The target is a cupin type-1 domain-containing protein from Verticillium.

Target sequence: MEPAPTPPPSADAQHYPKHFPNMLKSYRPSDHDAFRRVLWTGLHSQLTTITVPEGGNMVEDIQSADQTITITTGSALAQVGSRNSPRQQALRAGDMLTVPAGAPCELVNTGPMPLGVLLVTSW

Starting antibody Fv, numbered sequentially along its heavy (H:) and light (L:) chains: VH: QVQLVQSGAEVKKPGSSVKVSCKASGGSFRNSVVHWVRQAPGQGLEWMGGIYVIYGTPDYNQRFKGRVTITADESTSTAYMELSSLRSEDTAVYYCARGGGFGGPSYGLEYWGQGTLVTVSS VL: DIVMTQTPLSLSVTPGQPASISCRSSQSLTVNDDASLLHWYLQKPGQSPQLLIYFASRRLSGVPDRFSGSGSGTDFTLKISRVEAEDVGVYYCMQRPGLLLTFGQGTKLEIK

The predicted pose of the binder on its target:
């Protein structure tokens, strides 16, 4: 006789699929919302939206986990790597940037509108 | 709404050191960059170094050859600049300047302290 | 090292007349979408520097609209359409290529 099925993990709702339809087209950052919102946390990853207002920037903690940055709207300048000679990478909507664990990263909103960012943190 | 308040003027002898404080209020100190800029009498602005507060590691203008130490204390929202082996040419007004966090145009150093006069004379 | 050159180093202007200040960089400061990492400051007598223009052309909130910035690549200009007595001071351009900040030499503006 097979053991009784275990109940779904009640504390781990993130183990179930969550659908975010049309995020690249439907996400509309507000110029009044400099914010970070976690959309979903799985066992090994987290999906976050970030809005950076015009003229603003985002500096993240140095992470022990890899990050994948996707620009949904607007334009950004990424400054990554060593503090003495950081690499600068211009990014626009549709571009992705990977940031390895332990690397510093600053995103500067270089565009005239709010910057929209999708961030996946993987550990 | 961000304010930067610096410690008071100091008179120092050659060979000694000085530590200038810069207390921030308003905005997110953790997500800011604090830079130190000095201005000798009748002269222009000279960058000394800066710190990304969240990383806790500073970068320096190499012209000072390791004489500058920049730190930040998140618990007091205060940045510090220490200049050692003082010389008469270090007589200047020392400014802290801050880029903001998420809250506005930060890359251009929107917020400046009132300045701290350091006089180095025997 | 990036060299920032301002011209003129000094100018006297009759109140109500325009003024123009040039800043030239030894390397291009322009990034994508024509954003340039070039900023303008005014230091009024006895005061700390204050930001006027960021990203070459964007006026900080509260800065009068008689101030405008333009340029791209290596050549940048700050214009004051009608100089007022409160505009007296030293104007600096500044750039930030990564971690090193570099200021121009400054331009002293005086009223005739």
């Amino acid at each position: 006789m097979e053991p009784a099925p275990t109940p779904p993990p009640s504390a781990d709702a993130q183990h179930y699929p969550k659908h975010f339809p049309n995020m690249l087209k439907s996400y509309r950052p507000s110029d009044h919302d400099a914010f970070r919102r976690v959309l979903w946390t799985g066992l090994h990853s987290q999906l976050t939206t970030i809005t950076v207002p015009e003229g603003g920037n985002m500096v993240e903690d140095i992470q022990s986990a890899d990050q994948t940055i996707t620009i949904t709207t607007g334009s950004a300048l990424a400054q990554v790597g060593s503090r003495n000679s950081p690499r600068q990478q211009a990014l626009r909507a549709g571009d992705m940037l990977t940031v390895p664990a332990g690397a510093p990263c600053e995103l500067v909103n270089t565009g005239p509108m709010p910057l929209g960012v999708l961030l996946v943190t993987s550990w | 709404q961000v304010q930067l308040v610096q410690s008071g003027a100091e008179v120092k002898k050659p060979g000694s050191s000085v530590k200038v404080s810069c207390k921030a209020s308003g905005g997110s100190f953790r997500n800011s960059v604090v830079h130190w800029v000095r201005q000798a009498p009748g002269q222009g602005l000279e960058w000394m170094g800066g710190i990304y507060v969240i990383y806790g590691t500073p970068d320096y203008n190499q012209r000072f050859k390791g004489r500058v130490t920049i730190t930040a204390d998140e618990s007091t929202s205060t940045a510090y600049m220490e200049l050692s082996s003082l010389r008469s040419e270090d007589t200047a007004v020392y400014y802290c300047a801050r880029g903001g966090g998420f809250g506005g145009p930060s890359y251009g150093l929107e917020y400046w302290g009132q300045g701290t006069l350091v006089t180095v004379s025997s | 090292d990036i060299v920032m050159t301002q011209t003129p180093l000094s100018l006297s202007v009759t109140p109500g007349q325009p003024a123009s200040i040039s800043c030239r960089s030894s390397q291009s400061l322009t990034v994508n979408d024509d954003a340039s990492l070039l900023h303008w400051y005014l230091q009024k007598p006895g005061q700390s520097p204050q930001l006027l223009i960021y990203f070459a052309s964007r006026r900080l909130s509260g800065v009068p609209d008689r101030f405008s910035g333009s340029g791209s690549g290596t050549d940048f200009t700050l214009k004051i359409s009608r100089v007022e007595a409160e505009d007296v001071g030293v104007y600096y351009c500044m750039q930030r290529p990564g971690l090193l900040l570099t200021f121009g030499q400054g331009t002293k503006l005086e009223i005739k």

All structures and binding effects described here are predicted by computation rather than measured in a laboratory.

## Design 1: L:Tyr54

The thing to know about phenylalanine in place of L:Tyr54 is that it leaves predicted binding about the same. This framework residue loses its hydrogen bond to target Glu54 but still rests against it, so the hydroxyl seems dispensable. The starting antibody remains the parent, the best design so far.

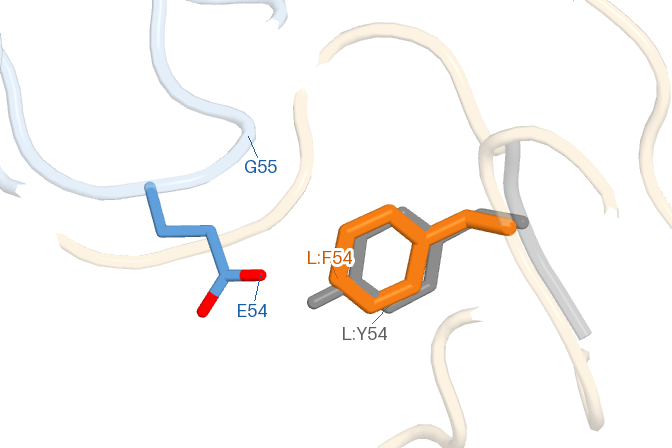
Phenylalanine (orange) in place of L:Tyr54 (gray), with target Glu54 and Gly55 (blue). Only one of the repeated predictions is pictured each time, with dashes for its possible hydrogen bonds; the discussion ignores those that don't recur across predictions.

## Design 2: L:Asn32

Predicted binding, given aspartate in place of L:Asn32, stays level. Both side chains in this CDR-L1 position lie against target Ala90. The hydrogen bond to the target's Leu91 backbone disappears, apparently at little cost. The parent is kept.

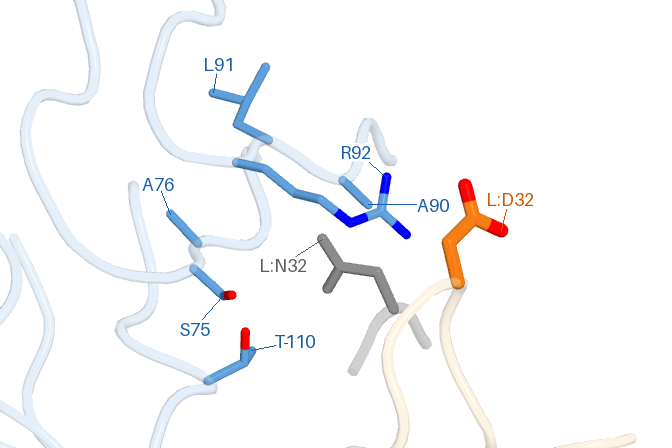
Aspartate in place of L:Asn32, with target Ala90 and Leu91.

## Design 3: L:Phe55

Think of histidine in place of L:Phe55 as a large downgrade to predicted binding. In the parent, this CDR-L2 ring covers target Val108 and Thr110. A more polar ring may suit that patch poorly, but the variant cannot be placed reliably on the target, so its contacts are unknown. The edit is dropped.

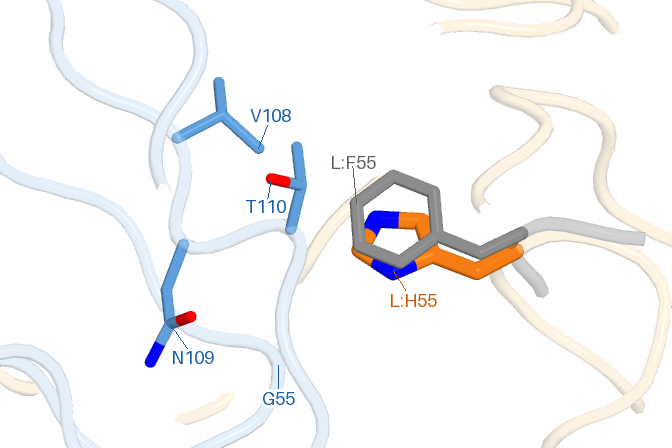
Histidine in place of L:Phe55, with target Val108 and Thr110.

## Design 4: L:Gly98

With phenylalanine in place of L:Gly98, predicted recognition of the target is better. Glycine in CDR-L3 only grazes target Gln79, whereas the ring lies across the target's strand residues Leu77, Ala78, Gln79, Gln88, Glu106 and Val108. The newly buried surface probably outweighs a lost hydrogen bond between H:Tyr107 and target Gln79. This design becomes the parent.

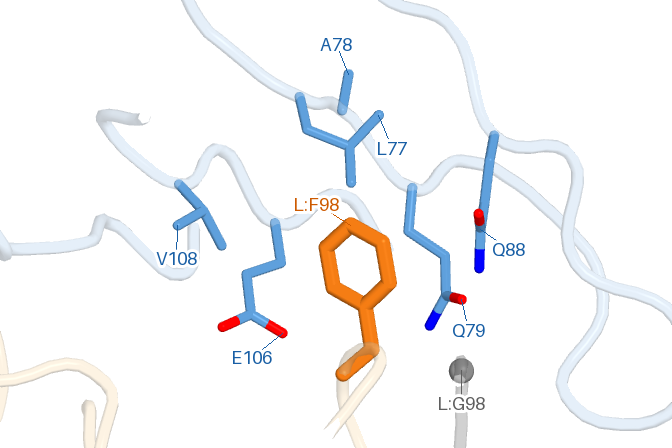
Phenylalanine in place of L:Gly98, with target Leu77, Gln79, Gln88 and Val108, and the old binder overlaid on the new pose.

## Design 5: H:Asn31 and H:Val33

Arginine in place of H:Asn31, together with isoleucine in place of H:Val33, strengthens the modelled interaction. In CDR-H1, arginine keeps the hydrogen bond to the target's Val59 backbone and adds a salt bridge to Glu60, although it approaches the positively charged Arg36. Isoleucine brushes target Asn57 and Glu106, where valine has no lasting contact. Neither edit can be credited alone, and both enter the parent.

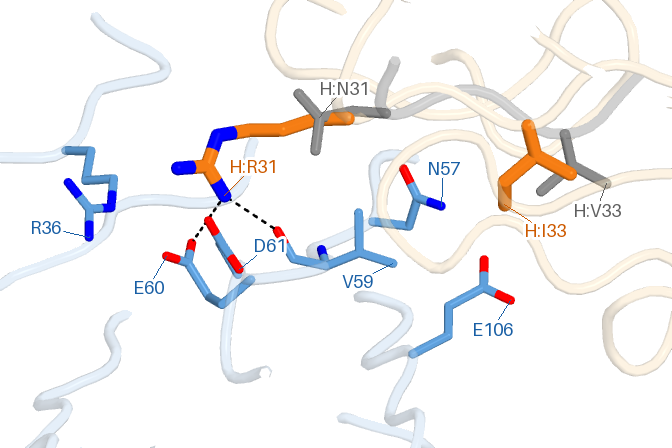
Arginine in place of H:Asn31 and isoleucine in place of H:Val33, with target Arg36, Asn57, Val59, Glu60 and Glu106.

## Design 6: H:Tyr52 and L:Leu99

Computed binding, given glycine in place of H:Tyr52 and methionine in place of L:Leu99, drops. The CDR-H2 tyrosine touches target Val59 and Glu106 and hydrogen-bonds to the latter, while glycine does neither. Methionine gains a contact with target Arg83. Losing the tyrosine is a plausible cause, but the edits are not separated. Neither is kept.

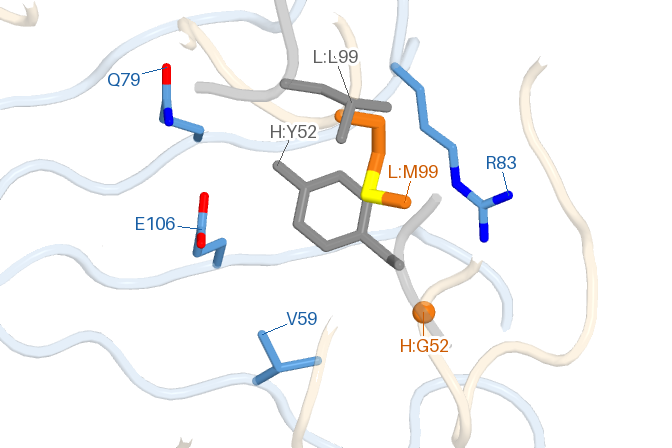
Glycine in place of H:Tyr52 and methionine in place of L:Leu99, with target Val59, Arg83 and Glu106.

## Design 7: L:Ala35

Think of isoleucine in place of L:Ala35 as a predicted downgrade. Either residue meets target Thr110, but L:Asn32 now loses its hydrogen bond to that threonine, and L:Phe55 loses contact with target Val108. The branched side chain may crowd its neighbours. Alanine stays.

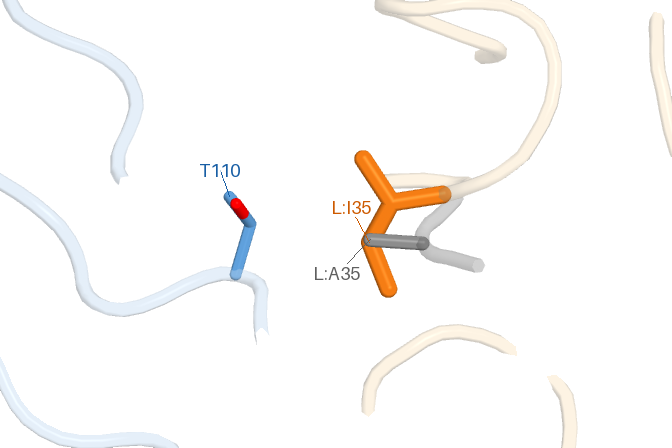
Isoleucine in place of L:Ala35, with target Thr110.

## Design 8: H:Gly101 and H:Tyr107

With leucine in place of H:Gly101 and glycine in place of H:Tyr107, modelled recognition is poorer. The leucine backbone gains a hydrogen bond to target Asn57, but the tyrosine's contact with target Val108 and its backbone bond to Gly55 vanish. Either edit could reshape CDR-H3, and both are discarded.

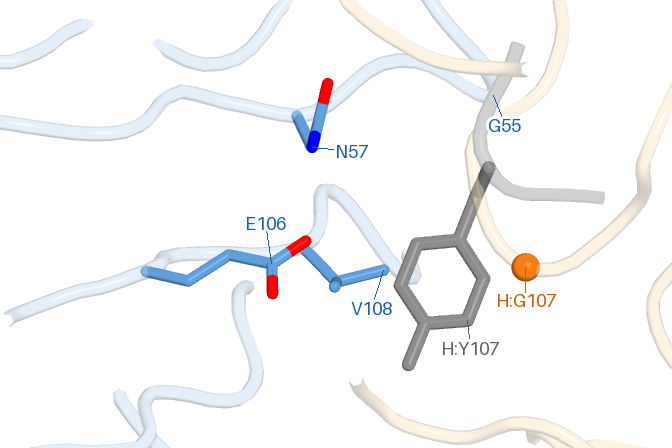
Glycine in place of H:Tyr107, with target Gly55 and Val108.

## Design 9: H:Ser106

The thing to know about aspartate in place of H:Ser106 is that it weakens the predicted interaction. A backbone hydrogen bond with target Gly55 gives way to a bond to Asn57, and the carboxylate sits near target Glu106. The lost backbone pairing may be responsible, perhaps compounded by charge repulsion. The parent stands.

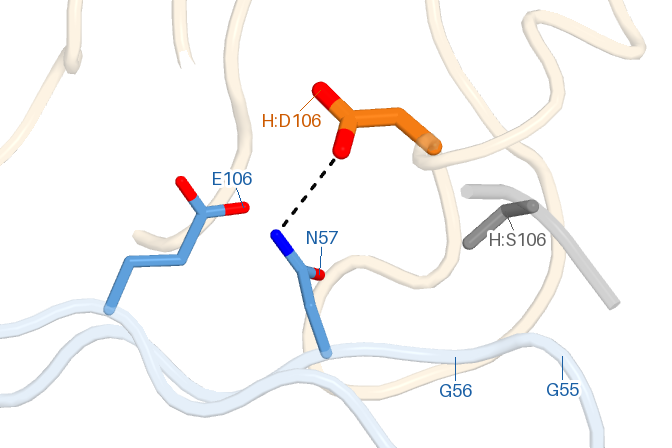
Aspartate in place of H:Ser106, with target Gly55, Asn57 and Glu106.

## Design 10: L:Arg58

Expected binding, given asparagine in place of L:Arg58, drops. This CDR-L2 arginine forms a salt bridge with target Glu54 and hydrogen-bonds to the backbone of Thr110 and Gly111. Asparagine hardly reaches Glu54, suggesting that length and positive charge both matter. Arginine is retained.

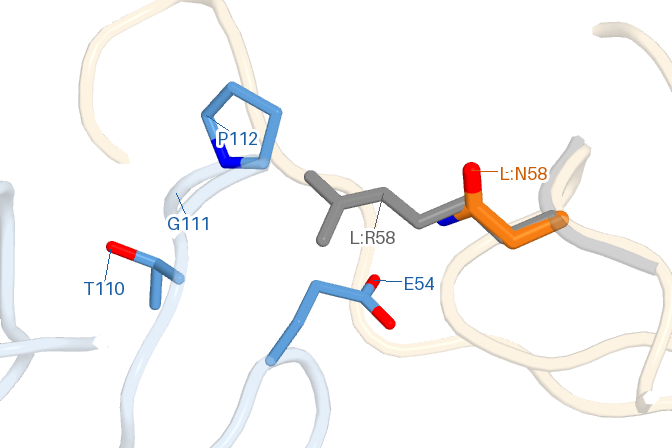
Asparagine in place of L:Arg58, with target Glu54, Thr110 and Gly111.

## Design 11: H:Ser106

Think of proline in place of H:Ser106 as a downgrade to computed binding. Proline, which lacks a backbone amide hydrogen, only skims target Gly55 and Asn57. Like aspartate, it loses the backbone bond to Gly55, which supports that loss as a shared cause. Serine stays.

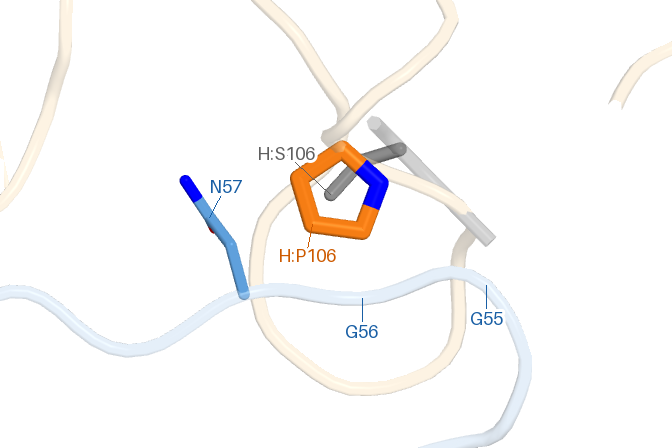
Proline in place of H:Ser106, with target Gly55, Gly56 and Asn57.

## Design 12: L:Pro97

With phenylalanine in place of L:Pro97, predicted recognition is better. Proline scarcely meets target Gln88, while the aromatic ring settles against Arg83, Pro86 and Gln88. This broader packing by CDR-L3 probably helps, though contacts also shift elsewhere: the H:Tyr60 backbone gains a bond to target Arg83, and L:Phe55 leaves target Val108. This design becomes the parent.

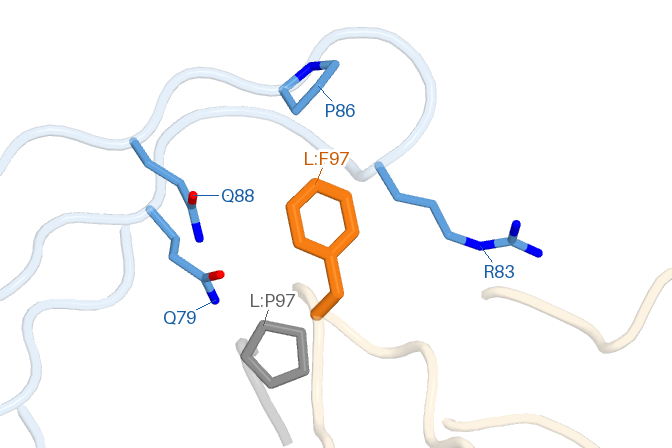
Phenylalanine in place of L:Pro97, with target Arg83, Pro86 and Gln88.

## Design 13: L:Asn32

Serine in place of L:Asn32 leaves the modelled interaction much as it is. In this parent, asparagine hydrogen-bonds to target Thr110 and the Ala76 backbone and lies against Ala90. Serine makes only glancing contacts, so the bonds at this position again seem to add little. The parent is unchanged.

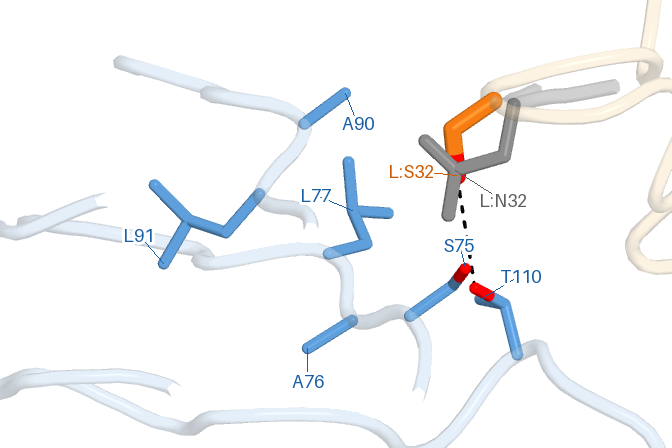
Serine in place of L:Asn32, with target Ala76, Ala90 and Thr110.

## Design 14: H:Arg31

Predicted binding, given serine in place of H:Arg31, stays level. The salt bridge to target Glu60 and the bond to the Val59 backbone go, but so does the close approach to target Arg36. These effects may cancel. Arginine is carried forward, although it appears unnecessary here.

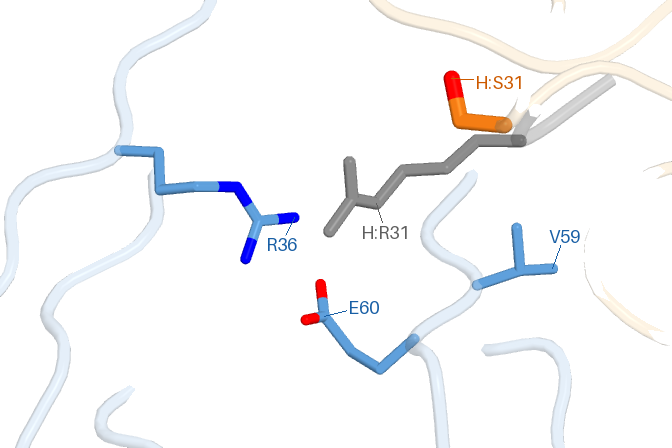
Serine in place of H:Arg31, with target Arg36, Val59 and Glu60.

## Design 15: L:Phe98

Think of leucine in place of L:Phe98 as a neutral edit for predicted binding. The parent's ring now spans target Gln79 through Arg83, plus Pro86 and Gln88. Leucine keeps the backbone bond to Gln79 and contact with Gln79 and Pro86, so a smaller hydrophobic side chain seems sufficient. The parent keeps phenylalanine.

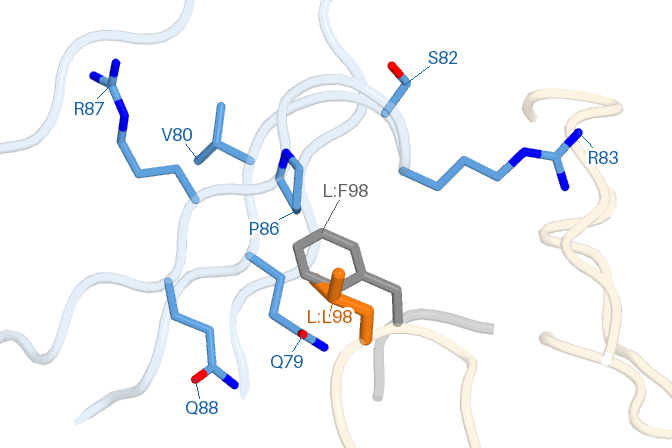
Leucine in place of L:Phe98, with target Gln79, Arg83, Pro86 and Gln88.

## Design 16: H:Gly101 and L:Phe98

With aspartate in place of H:Gly101 and leucine in place of L:Phe98, computed recognition is poorer. Glycine's backbone bond with target Asn57 is lost, and neighbouring H:Phe102 leaves target Ile50 and Val52. Leucine still touches target Gln79 but no longer hydrogen-bonds to it. Because leucine alone is neutral, aspartate is the likely cause, by itself or in combination. Neither edit is kept.

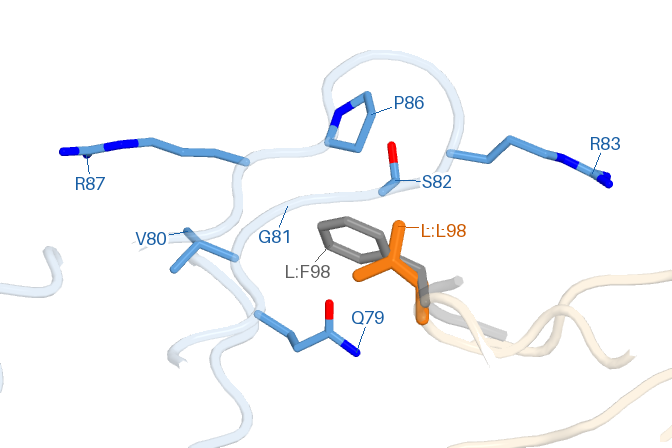
Leucine in place of L:Phe98, with target Gln79, Ser82 and Pro86.

## Design 17: L:Asp33 and L:Arg96

The thing to know about glutamate in place of L:Asp33 with glutamine in place of L:Arg96 is that the pair greatly weakens the predicted interaction. L:Asp33 bridges to target Arg92, but glutamate makes no stable contact despite its matching charge. L:Arg96 bridges to target Glu106, whereas neutral glutamine only grazes Gln79. The lost salt bridges probably explain the decline, in unknown shares. Both edits are dropped.

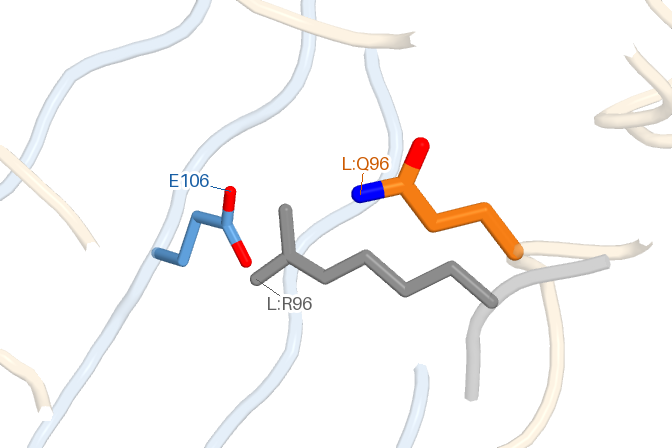
Glutamine in place of L:Arg96, with target Glu106.

## What the predictions favor

Design 12 is the best overall, with a confidently modelled interface and far better predicted binding than the starting antibody. It carries H:Arg31, H:Ile33, L:Phe97 and L:Phe98.

Final sequence: VH: QVQLVQSGAEVKKPGSSVKVSCKASGGSFRRSIVHWVRQAPGQGLEWMGGIYVIYGTPDYNQRFKGRVTITADESTSTAYMELSSLRSEDTAVYYCARGGGFGGPSYGLEYWGQGTLVTVSS VL: DIVMTQTPLSLSVTPGQPASISCRSSQSLTVNDDASLLHWYLQKPGQSPQLLIYFASRRLSGVPDRFSGSGSGTDFTLKISRVEAEDVGVYYCMQRFFLLLTFGQGTKLEIK

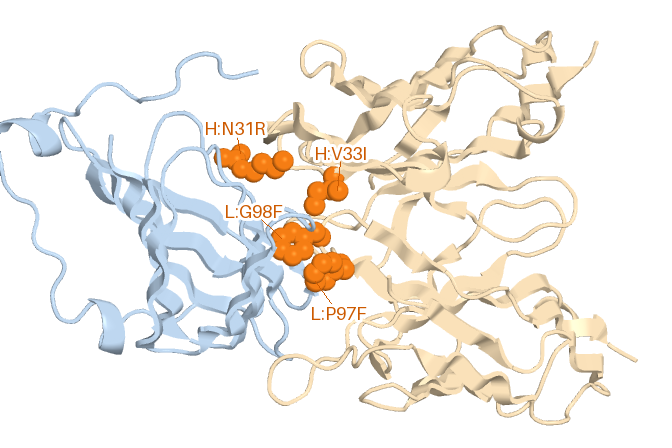
The final complex, with the target pale blue, the binder pale orange and side chains that differ from the start as orange spheres.

The predictions favor hydrophobic bulk in CDR-L3 against the target surface from Gln79 to Gln88: phenylalanine at L:97, and phenylalanine or leucine at L:98. Around target Thr110, they favor the nonpolar ring of L:Phe55, the small L:Ala35 and the long, positive L:Arg58, which also reaches target Glu54. In CDR-H3, they favor H:Ser106 and probably H:Gly101, whose backbones pair with target Gly55 and Asn57.

Paired edits suggest, less firmly, keeping the salt bridges of L:Asp33 and L:Arg96 and the rings of H:Tyr52 and H:Tyr107. Positions L:32, L:54 and H:31 tolerate the single edits tried, despite losing polar contacts. The predictions disfavor histidine at L:55, branched bulk at L:35, a short neutral residue at L:58, and CDR-H3 edits that break its backbone bonds to the target.